Scientist: The target is an Antitoxin SocA-like Panacea domain-containing protein from Bacteroidia: MNDDILKIKAALLYVVSAFEGVDILRTFKILYFANKEHLALYGRPIIKDEFYALQNGPVPSKIYDAVKLAQGKANAFQTDEIKELANSIIAGGEDDLNYVIYGKQAPDMDELSKSDVVCLNKSIAESKDLSFKQLSDKSHDYAWDKAWKLQPASKMDILDIARAAGVSDEMSAYIKEQSEIDAILS

The starting design is a 66-residue minibinder: QIEALEERRKELVDELMQLIEDYENNDDDDDDDDNEDMIMLLSFAALDVNKFFDELIAQVKQQQQQ

This is the structural model for those sequences.
């Protein structure tokens, strides 16, 4: 099993387990804000999912696929990795538009560092009482806007996310080098 | 071939965004929930299109490198 997907699963379950049913928009935004802050503070994201700039804000690609699969949608990607994520959650509701997520298992805390958990907790606390509009507006940062203006629903660039978080030039150069190394190793 | 695929992707996404804009401008208070629901569905459809073309173009590039 890919270590990257196991960490995504742990972070997803950590977030959804903090609620008694949490909607998809709130879940995606909590993960985005935690990822953005961790990237700014430590030069790496919590999860290596790709965020896409949708009208209501950033959406993590693999987690989105897992939610679609958990809902039983025919067009869901069904790789072993996406199945691993999907089998860990219940994507409930009576129709496609009522996306409430529950965890079916506890998060594997061995996959989450102390810094990961601190950022996740802060994002949960800051986000849980915000409305959909407030979460959406907050997520329309520099990185979202740049991707959206190039093409709606396109992939957000990690360096733009770092810039939106206010990182120094030195941290930006570090993140760029790490991103280039990751691309070579992929 | 890749340029043609990118052009087709842009056409599909542009059509979806036009539909979203049409629903945003349909200011009938009786149907606000239906409009918000449709905008959300169309937004996810645009994501699905972009992910589909990302995969298709990656496959074409792989074939061209062999």
């Amino acid at each position: 099993m890919n270590d990257d997907i196991l960490k995504i699963k742990a972070a997803l379950l950590y977030v959804v387990s903090a609620f008694e049913g949490v909607d998809i928009l709130r879940t995606f935004k909590i993960l985005y804000f935690a990822n953005k802050e961790h990237l700014a503070l430590y030069g790496r994201p919590i999860i290596k999912d790709e965020f896409y700039a949708l009208q209501n804000g950033p959406v993590p690609s693999k987690i989105y696929d897992a939610v679609k699969l958990a809902q039983g949608k025919a067009n869901a990607f069904q790789t072993d990795e996406i199945k691993e994520l999907a089998n860990s959650i219940i994507a409930g509701g009576e129709d496609d538009l009522n996306y409430v997520i529950y965890g079916k298992q506890a998060p594997d805390m061995d996959e989450l560092s102390k810094s990961d958990v601190v950022c996740l907790n802060k994002s949960i606390a800051e986000s849980k009482d915000l409305s959909f509009k407030q979460l959406s507006d907050k997520s329309h940062d520099y990185a979202w806007d740049k991707a959206w203006k190039l093409q709606p629903a396109s992939k957000m660039d990690i360096l733009d996310i770092a810039r939106a978080a206010g990182v120094s030039d030195e941290m930006s150069a570090y993140i760029k080098e790490q991103s280039e190394i990751d691309a070579i190793l992929s | 071939q890749i340029e043609a695929l990118e052009e087709r992707r842009k056409e599909l996404v542009d059509e979806l965004m036009q539909l979203i804009e049409d629903y945003e401008n349909n200011d009938d208070d009786d149907d606000d929930d239906d409009n918000e629901d449709m905008i959300m569905l169309l937004s996810f459809a645009a994501l699905d299109v972009n992910k589909f073309f990302d995969e298709l173009i990656a496959q074409v590039k792989q074939q061209q490198q062999q």

How does it sit?

Colleague: Binder helix 2 lays Phe44 and Leu47 against target Leu54, Val59 and Tyr64, while its Asp48 and Lys51 form salt bridges with target Lys68 and Asp65. From helix 1, Met17 rests on target Trp148 and Pro152, and Glu24 hydrogen-bonds to target Gln55. However plausible, all these structures and binding effects are computed, not measured.

Scientist: Call the best design so far the reference. In what direction, if any, does E6K/M40N move binding?

Colleague: Upward, as predicted, so this candidate becomes the reference. On helix 2, Met40 only grazes target Leu97, whereas the Asn40 amide hydrogen-bonds to target Asn56. Binder Phe44 also gains packing against target Ile24 and Tyr99. Position 6 has no lasting contact either way, which points toward Asn40, but neither substitution is tested alone.

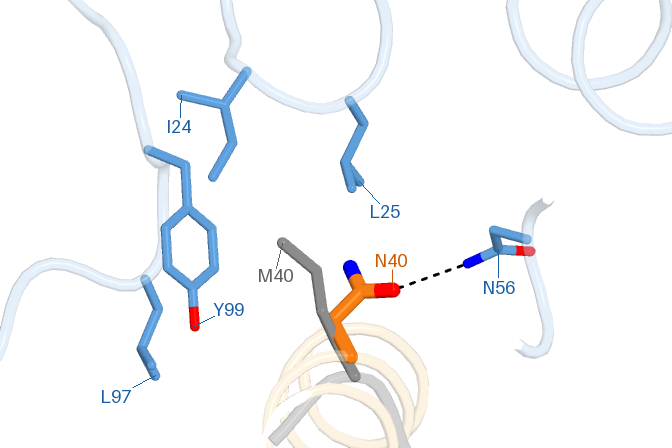
M40N, with the old side chain gray, the new one orange, and target residues including Asn56 and Leu97 blue. These views use one predicted model apiece and draw its polar contacts as dashes; the text goes by what most predictions agree on, which may be fewer bonds.

Scientist: How would you classify binding with V13N/I39Y: increased, decreased or unchanged?

Colleague: Greatly decreased, by prediction. In the reference, binder Val13 sits against target Pro152 and binder Ile39 brushes target Gln55. The candidate cannot be placed reliably, so its contacts are unknown. A polar amide may suit the proline ring poorly, or tyrosine may be too bulky.

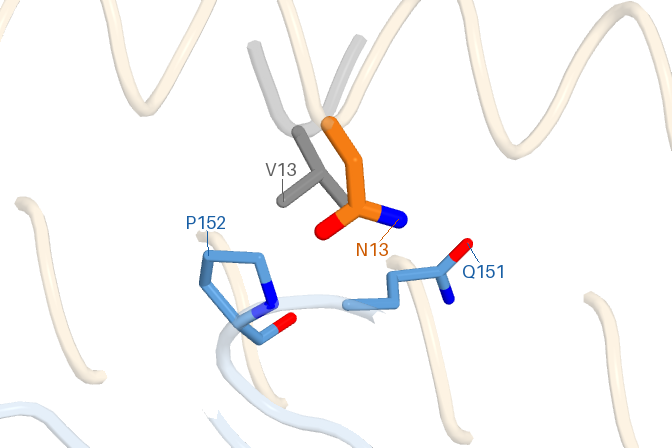
V13N beside target Gln151 and Pro152.

Scientist: What does M17Q do to the strength of the complex?

Colleague: It strengthens the modelled complex and is carried forward. Glutamine, similar in length to methionine, keeps the packing against target Trp148 and Pro152 and adds a hydrogen bond to target Gln55. The benefit probably comes from gaining a polar partner without surrendering that fit.

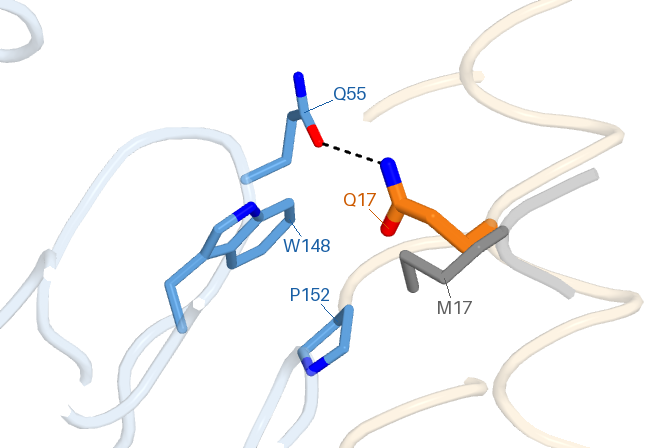
M17Q among target Gln55, Trp148 and Pro152.

Scientist: Does N50S undermine what the reference does well, match it or build on it?

Colleague: It builds on it, improving predicted binding, and joins the reference. Binder Asn50 hydrogen-bonds to the backbone of target Pro152 and Ala153; serine keeps only the bond and packing with Ala153. Binder Asp54 regains its hydrogen bond to target Tyr52, while binder Phe44 loses contact with target Val59. A shorter side chain may settle more comfortably against this target loop.

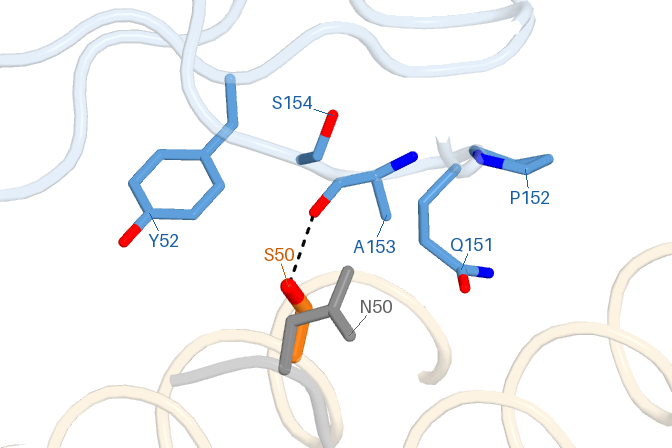
N50S with target Tyr52, Pro152 and Ala153.

Scientist: Which way, if any, does A46P move binding?

Colleague: Sharply downward in the prediction. Binder Ala46 skims target Ala153, and proline adds only a light touch on target Leu54. Proline lacks a backbone amide hydrogen and probably distorts helix 2. Despite some new packing elsewhere, binder Ile20, Asn40 and Phe44 lose their interactions with target Gln55, Asn56 and Leu54, respectively.

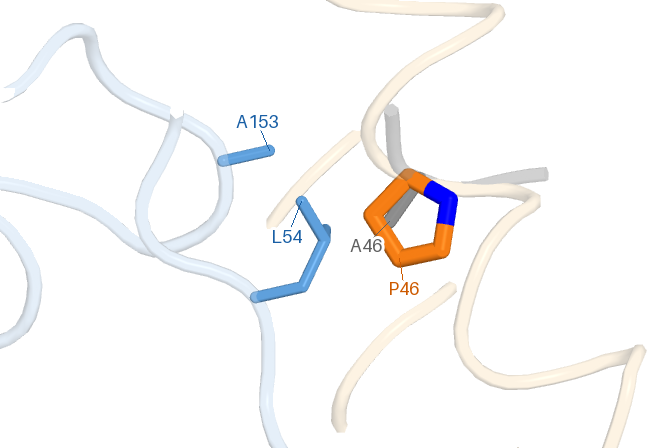
A46P near target Leu54 and Ala153.

Scientist: Is binding increased, decreased or unchanged with K10H?

Colleague: Predicted binding is decreased. Lys10 on helix 1 hardly reaches target Gln151, whereas histidine lies against it and hydrogen-bonds through both side chain and backbone. The contacts don't explain the decline; extra hydrogen bonds are no guarantee of improvement.

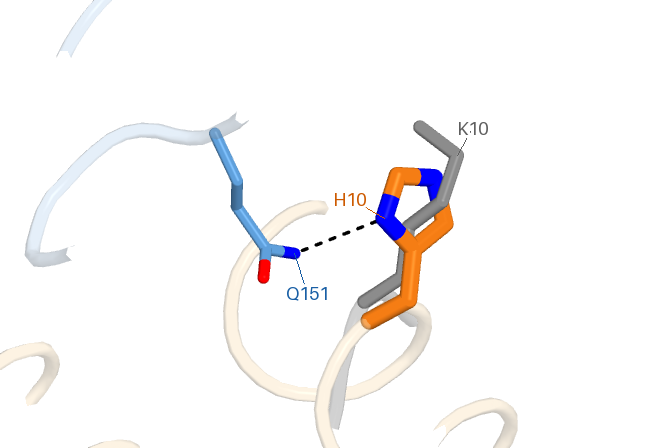
K10H beside target Gln151.

Scientist: What does E36Q/I39V do to the complex's strength?

Colleague: Nothing notable is predicted, so the reference stays. Before and after, binder position 36 grazes target Asn56 and Phe132, and position 39 grazes target Gln55 and Asn56. Removing a charge and a methyl group seems to matter little at this edge of the interface.

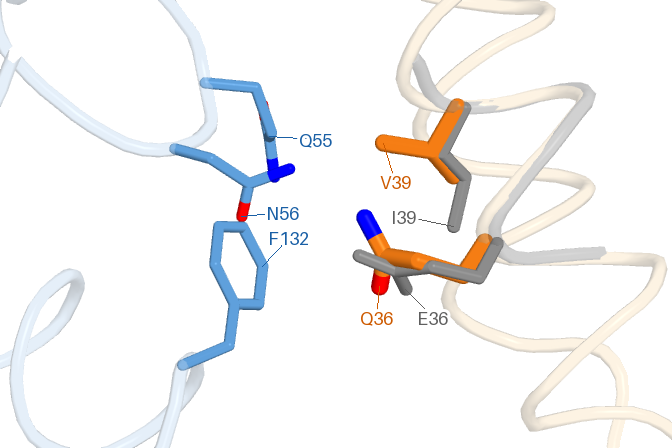
E36Q/I39V with target Gln55, Asn56 and Phe132.

Scientist: Does K10A/E36Q undermine the reference, match it or build on it?

Colleague: It keeps pace in predicted binding and isn't adopted. Binder position 10 still brushes target Gln151, and position 36 target Asn56 and Phe132. Binder Asp14 gains a hydrogen bond to target Gln151, and binder Asp54 meets target Lys155, without evident benefit.

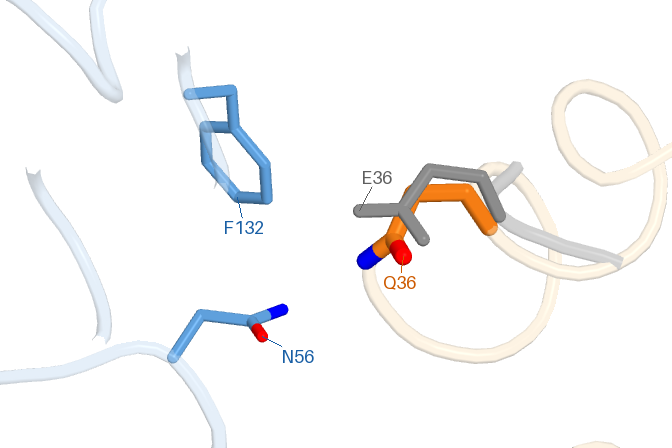
E36Q near target Asn56 and Phe132.

Scientist: In what direction, if any, would E24S/L47A move binding?

Colleague: Far downward, as computed. Binder Leu47 nestles among target Tyr52, Leu54, Val59 and Tyr64; alanine reaches only Leu54. Serine at binder position 24 loses glutamate's hydrogen bond to target Gln55. Binder Phe44 also loses a backbone hydrogen bond to target Tyr64, and binder Lys51 comes near the like charge of target Lys68. Emptying a hydrophobic patch is probably costly, though either substitution could contribute.

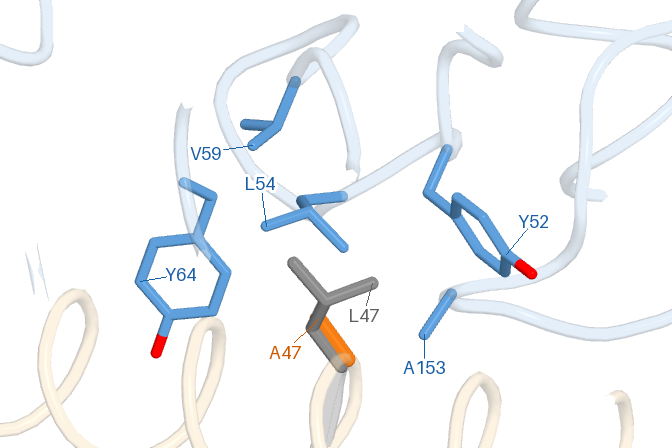
L47A among target Tyr52, Leu54, Val59 and Tyr64.

Scientist: How would you classify the effect of R9Q?

Colleague: Predicted binding is essentially unchanged. Arg9 on helix 1 has no persistent target contact, and glutamine only skims target Gln151, so the charge appears dispensable.

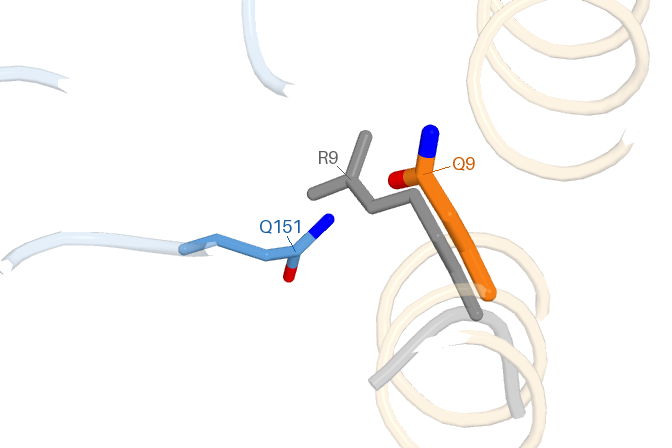
R9Q near target Gln151.

Scientist: What does E36Q alone do to the strength of the complex?

Colleague: Nothing notable, according to the prediction. Binder Glu36 lightly touches target Asn56 and Phe132, and glutamine retains just the touch on Asn56. There is no salt bridge to the target to lose, which may explain the tolerance.

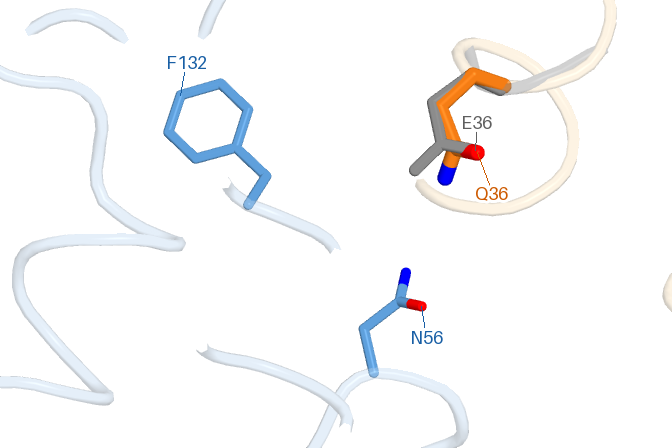
E36Q beside target Asn56 and Phe132.

Scientist: Does I39V alone undermine the reference, match it or build on it?

Colleague: It is predicted to keep pace. Both side chains are branched and hydrophobic, and both merely brush target Gln55 and Asn56. Isoleucine's extra carbon apparently adds little.

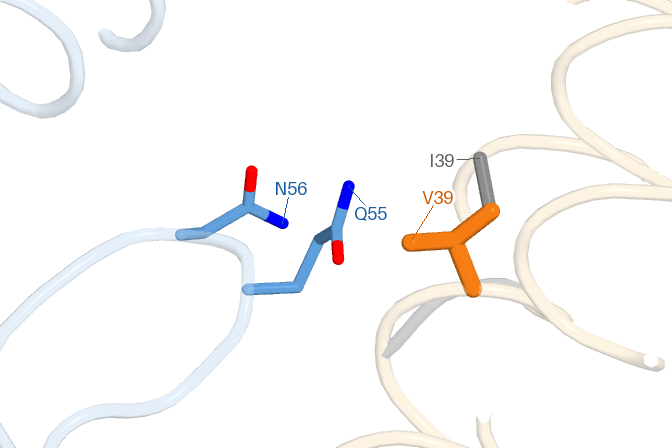
I39V beside target Gln55 and Asn56.

Scientist: Which way, if any, does K10A alone move binding?

Colleague: Predicted binding stays put. Alanine, like lysine, scarcely meets target Gln151, and binder Asp14 again picks up a hydrogen bond to it. That suggests histidine's penalty comes from something histidine introduces, rather than from losing lysine.

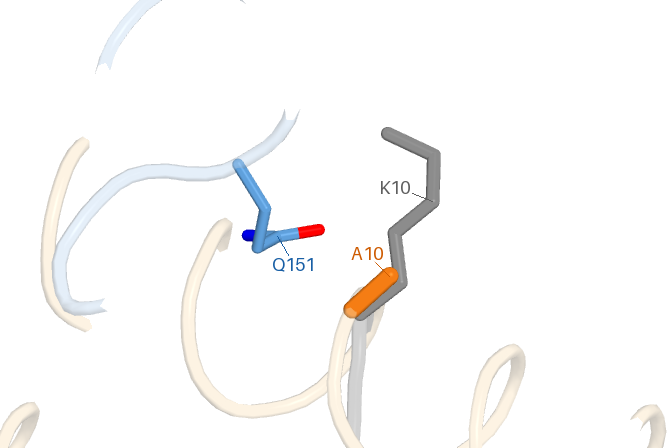
K10A near target Gln151.

Scientist: Is binding increased, decreased or unchanged with K51R?

Colleague: Decreased, in the prediction. Arginine keeps binder Lys51's salt bridge with target Asp65 and its packing against target Tyr52, and also leans on target Ser61 and Phe77. However, the hydrogen bonds to Ser61's side chain and backbone disappear, as does binder Phe44's backbone bond to target Tyr64. Lysine's compact ammonium group probably fits this polar site better than a broad, flat guanidinium.

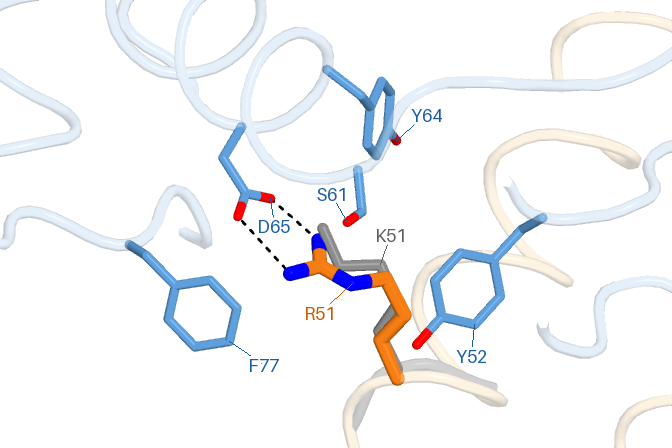
K51R among target Tyr52, Ser61, Asp65 and Phe77.

Scientist: What does D31N/E36Q do to the complex's strength?

Colleague: Its computed strength hardly changes. Position 31, in the binder's loop, makes no lasting target contact as acid or amide, and position 36 still grazes target Asn56 and Phe132. Neither negative charge seems needed.

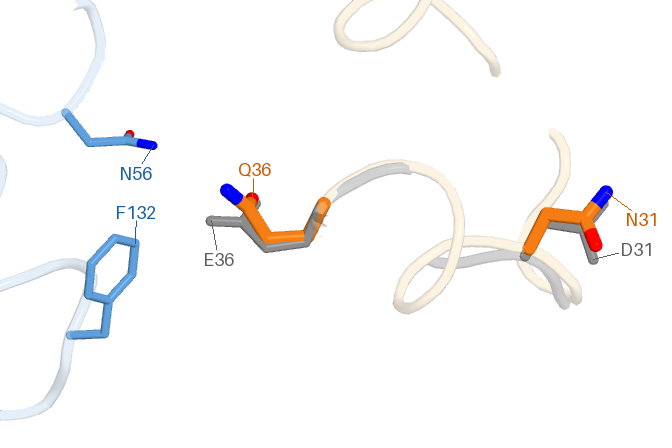
D31N/E36Q with target Asn56 and Phe132.

Scientist: Does R9Q/K10A undermine the reference, match it or build on it?

Colleague: It roughly matches it in predicted binding. Binder position 9 remains without a steady partner, position 10 still skims target Gln151, and binder Asp14 again bonds to that glutamine. Even together, these positive charges appear to contribute little.

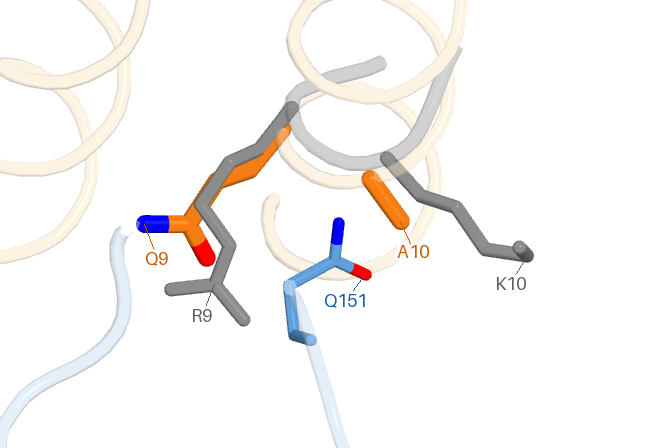
R9Q/K10A near target Gln151.

Scientist: In what direction, if any, does F44I move binding?

Colleague: Steeply downward, by prediction. Binder Phe44 fills a pocket of target Ile24, Leu25, Phe28, Leu54, Tyr64 and Tyr99; isoleucine retains only packing against Tyr64, without the backbone hydrogen bond. Helix 1 also loses contacts, Val13 with target Pro152 and both Gln17 and Ile20 with target Gln55, while binder Asp48 approaches the like charge of target Asp65. The ring's reach and shape probably help seat the whole binder.

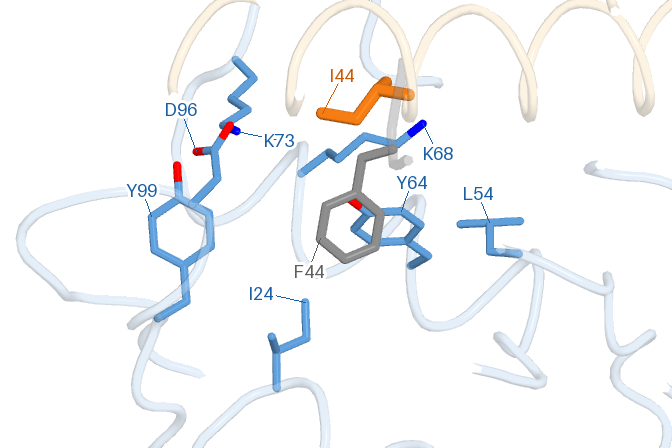
F44I with target Ile24, Leu54, Tyr64 and Tyr99.

Scientist: Which design is best overall?

Colleague: The one carrying E6K/M17Q/M40N/N50S, predicted to bind far better than the start, with a confidently modelled interface: QIEALKERRKELVDELQQLIEDYENNDDDDDDDDNEDMINLLSFAALDVSKFFDELIAQVKQQQQQ

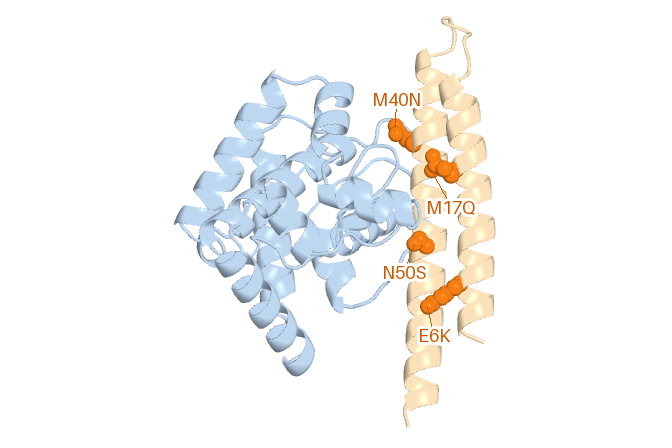
The final complex, with the target pale blue, the binder pale orange and side chains that differ from the start as orange spheres.

Scientist: What does this target want from a binder?

Colleague: The predictions favor a hydrophobic center on binder helix 2, with an aromatic ring at 44 and probably leucine's bulk at 47. Around it they favor well-fitted polar groups: Gln17 for target Gln55, a small Ser50 for the backbone of target Ala153, Lys51 for target Ser61 and Asp65, and probably Asn40 for target Asn56. Binder Val13 and Glu24 look worth keeping, though neither is varied alone, and binder Asp48 and Asp54 supply polar contacts whose importance is untested.

Binder positions 9, 31 and 36 tolerate the amides tried, 10 tolerates alanine, and 39 valine. The predictions disfavor proline at 46, histidine at 10, arginine at 51, the V13N/I39Y pair, and shrinking the hydrophobic center.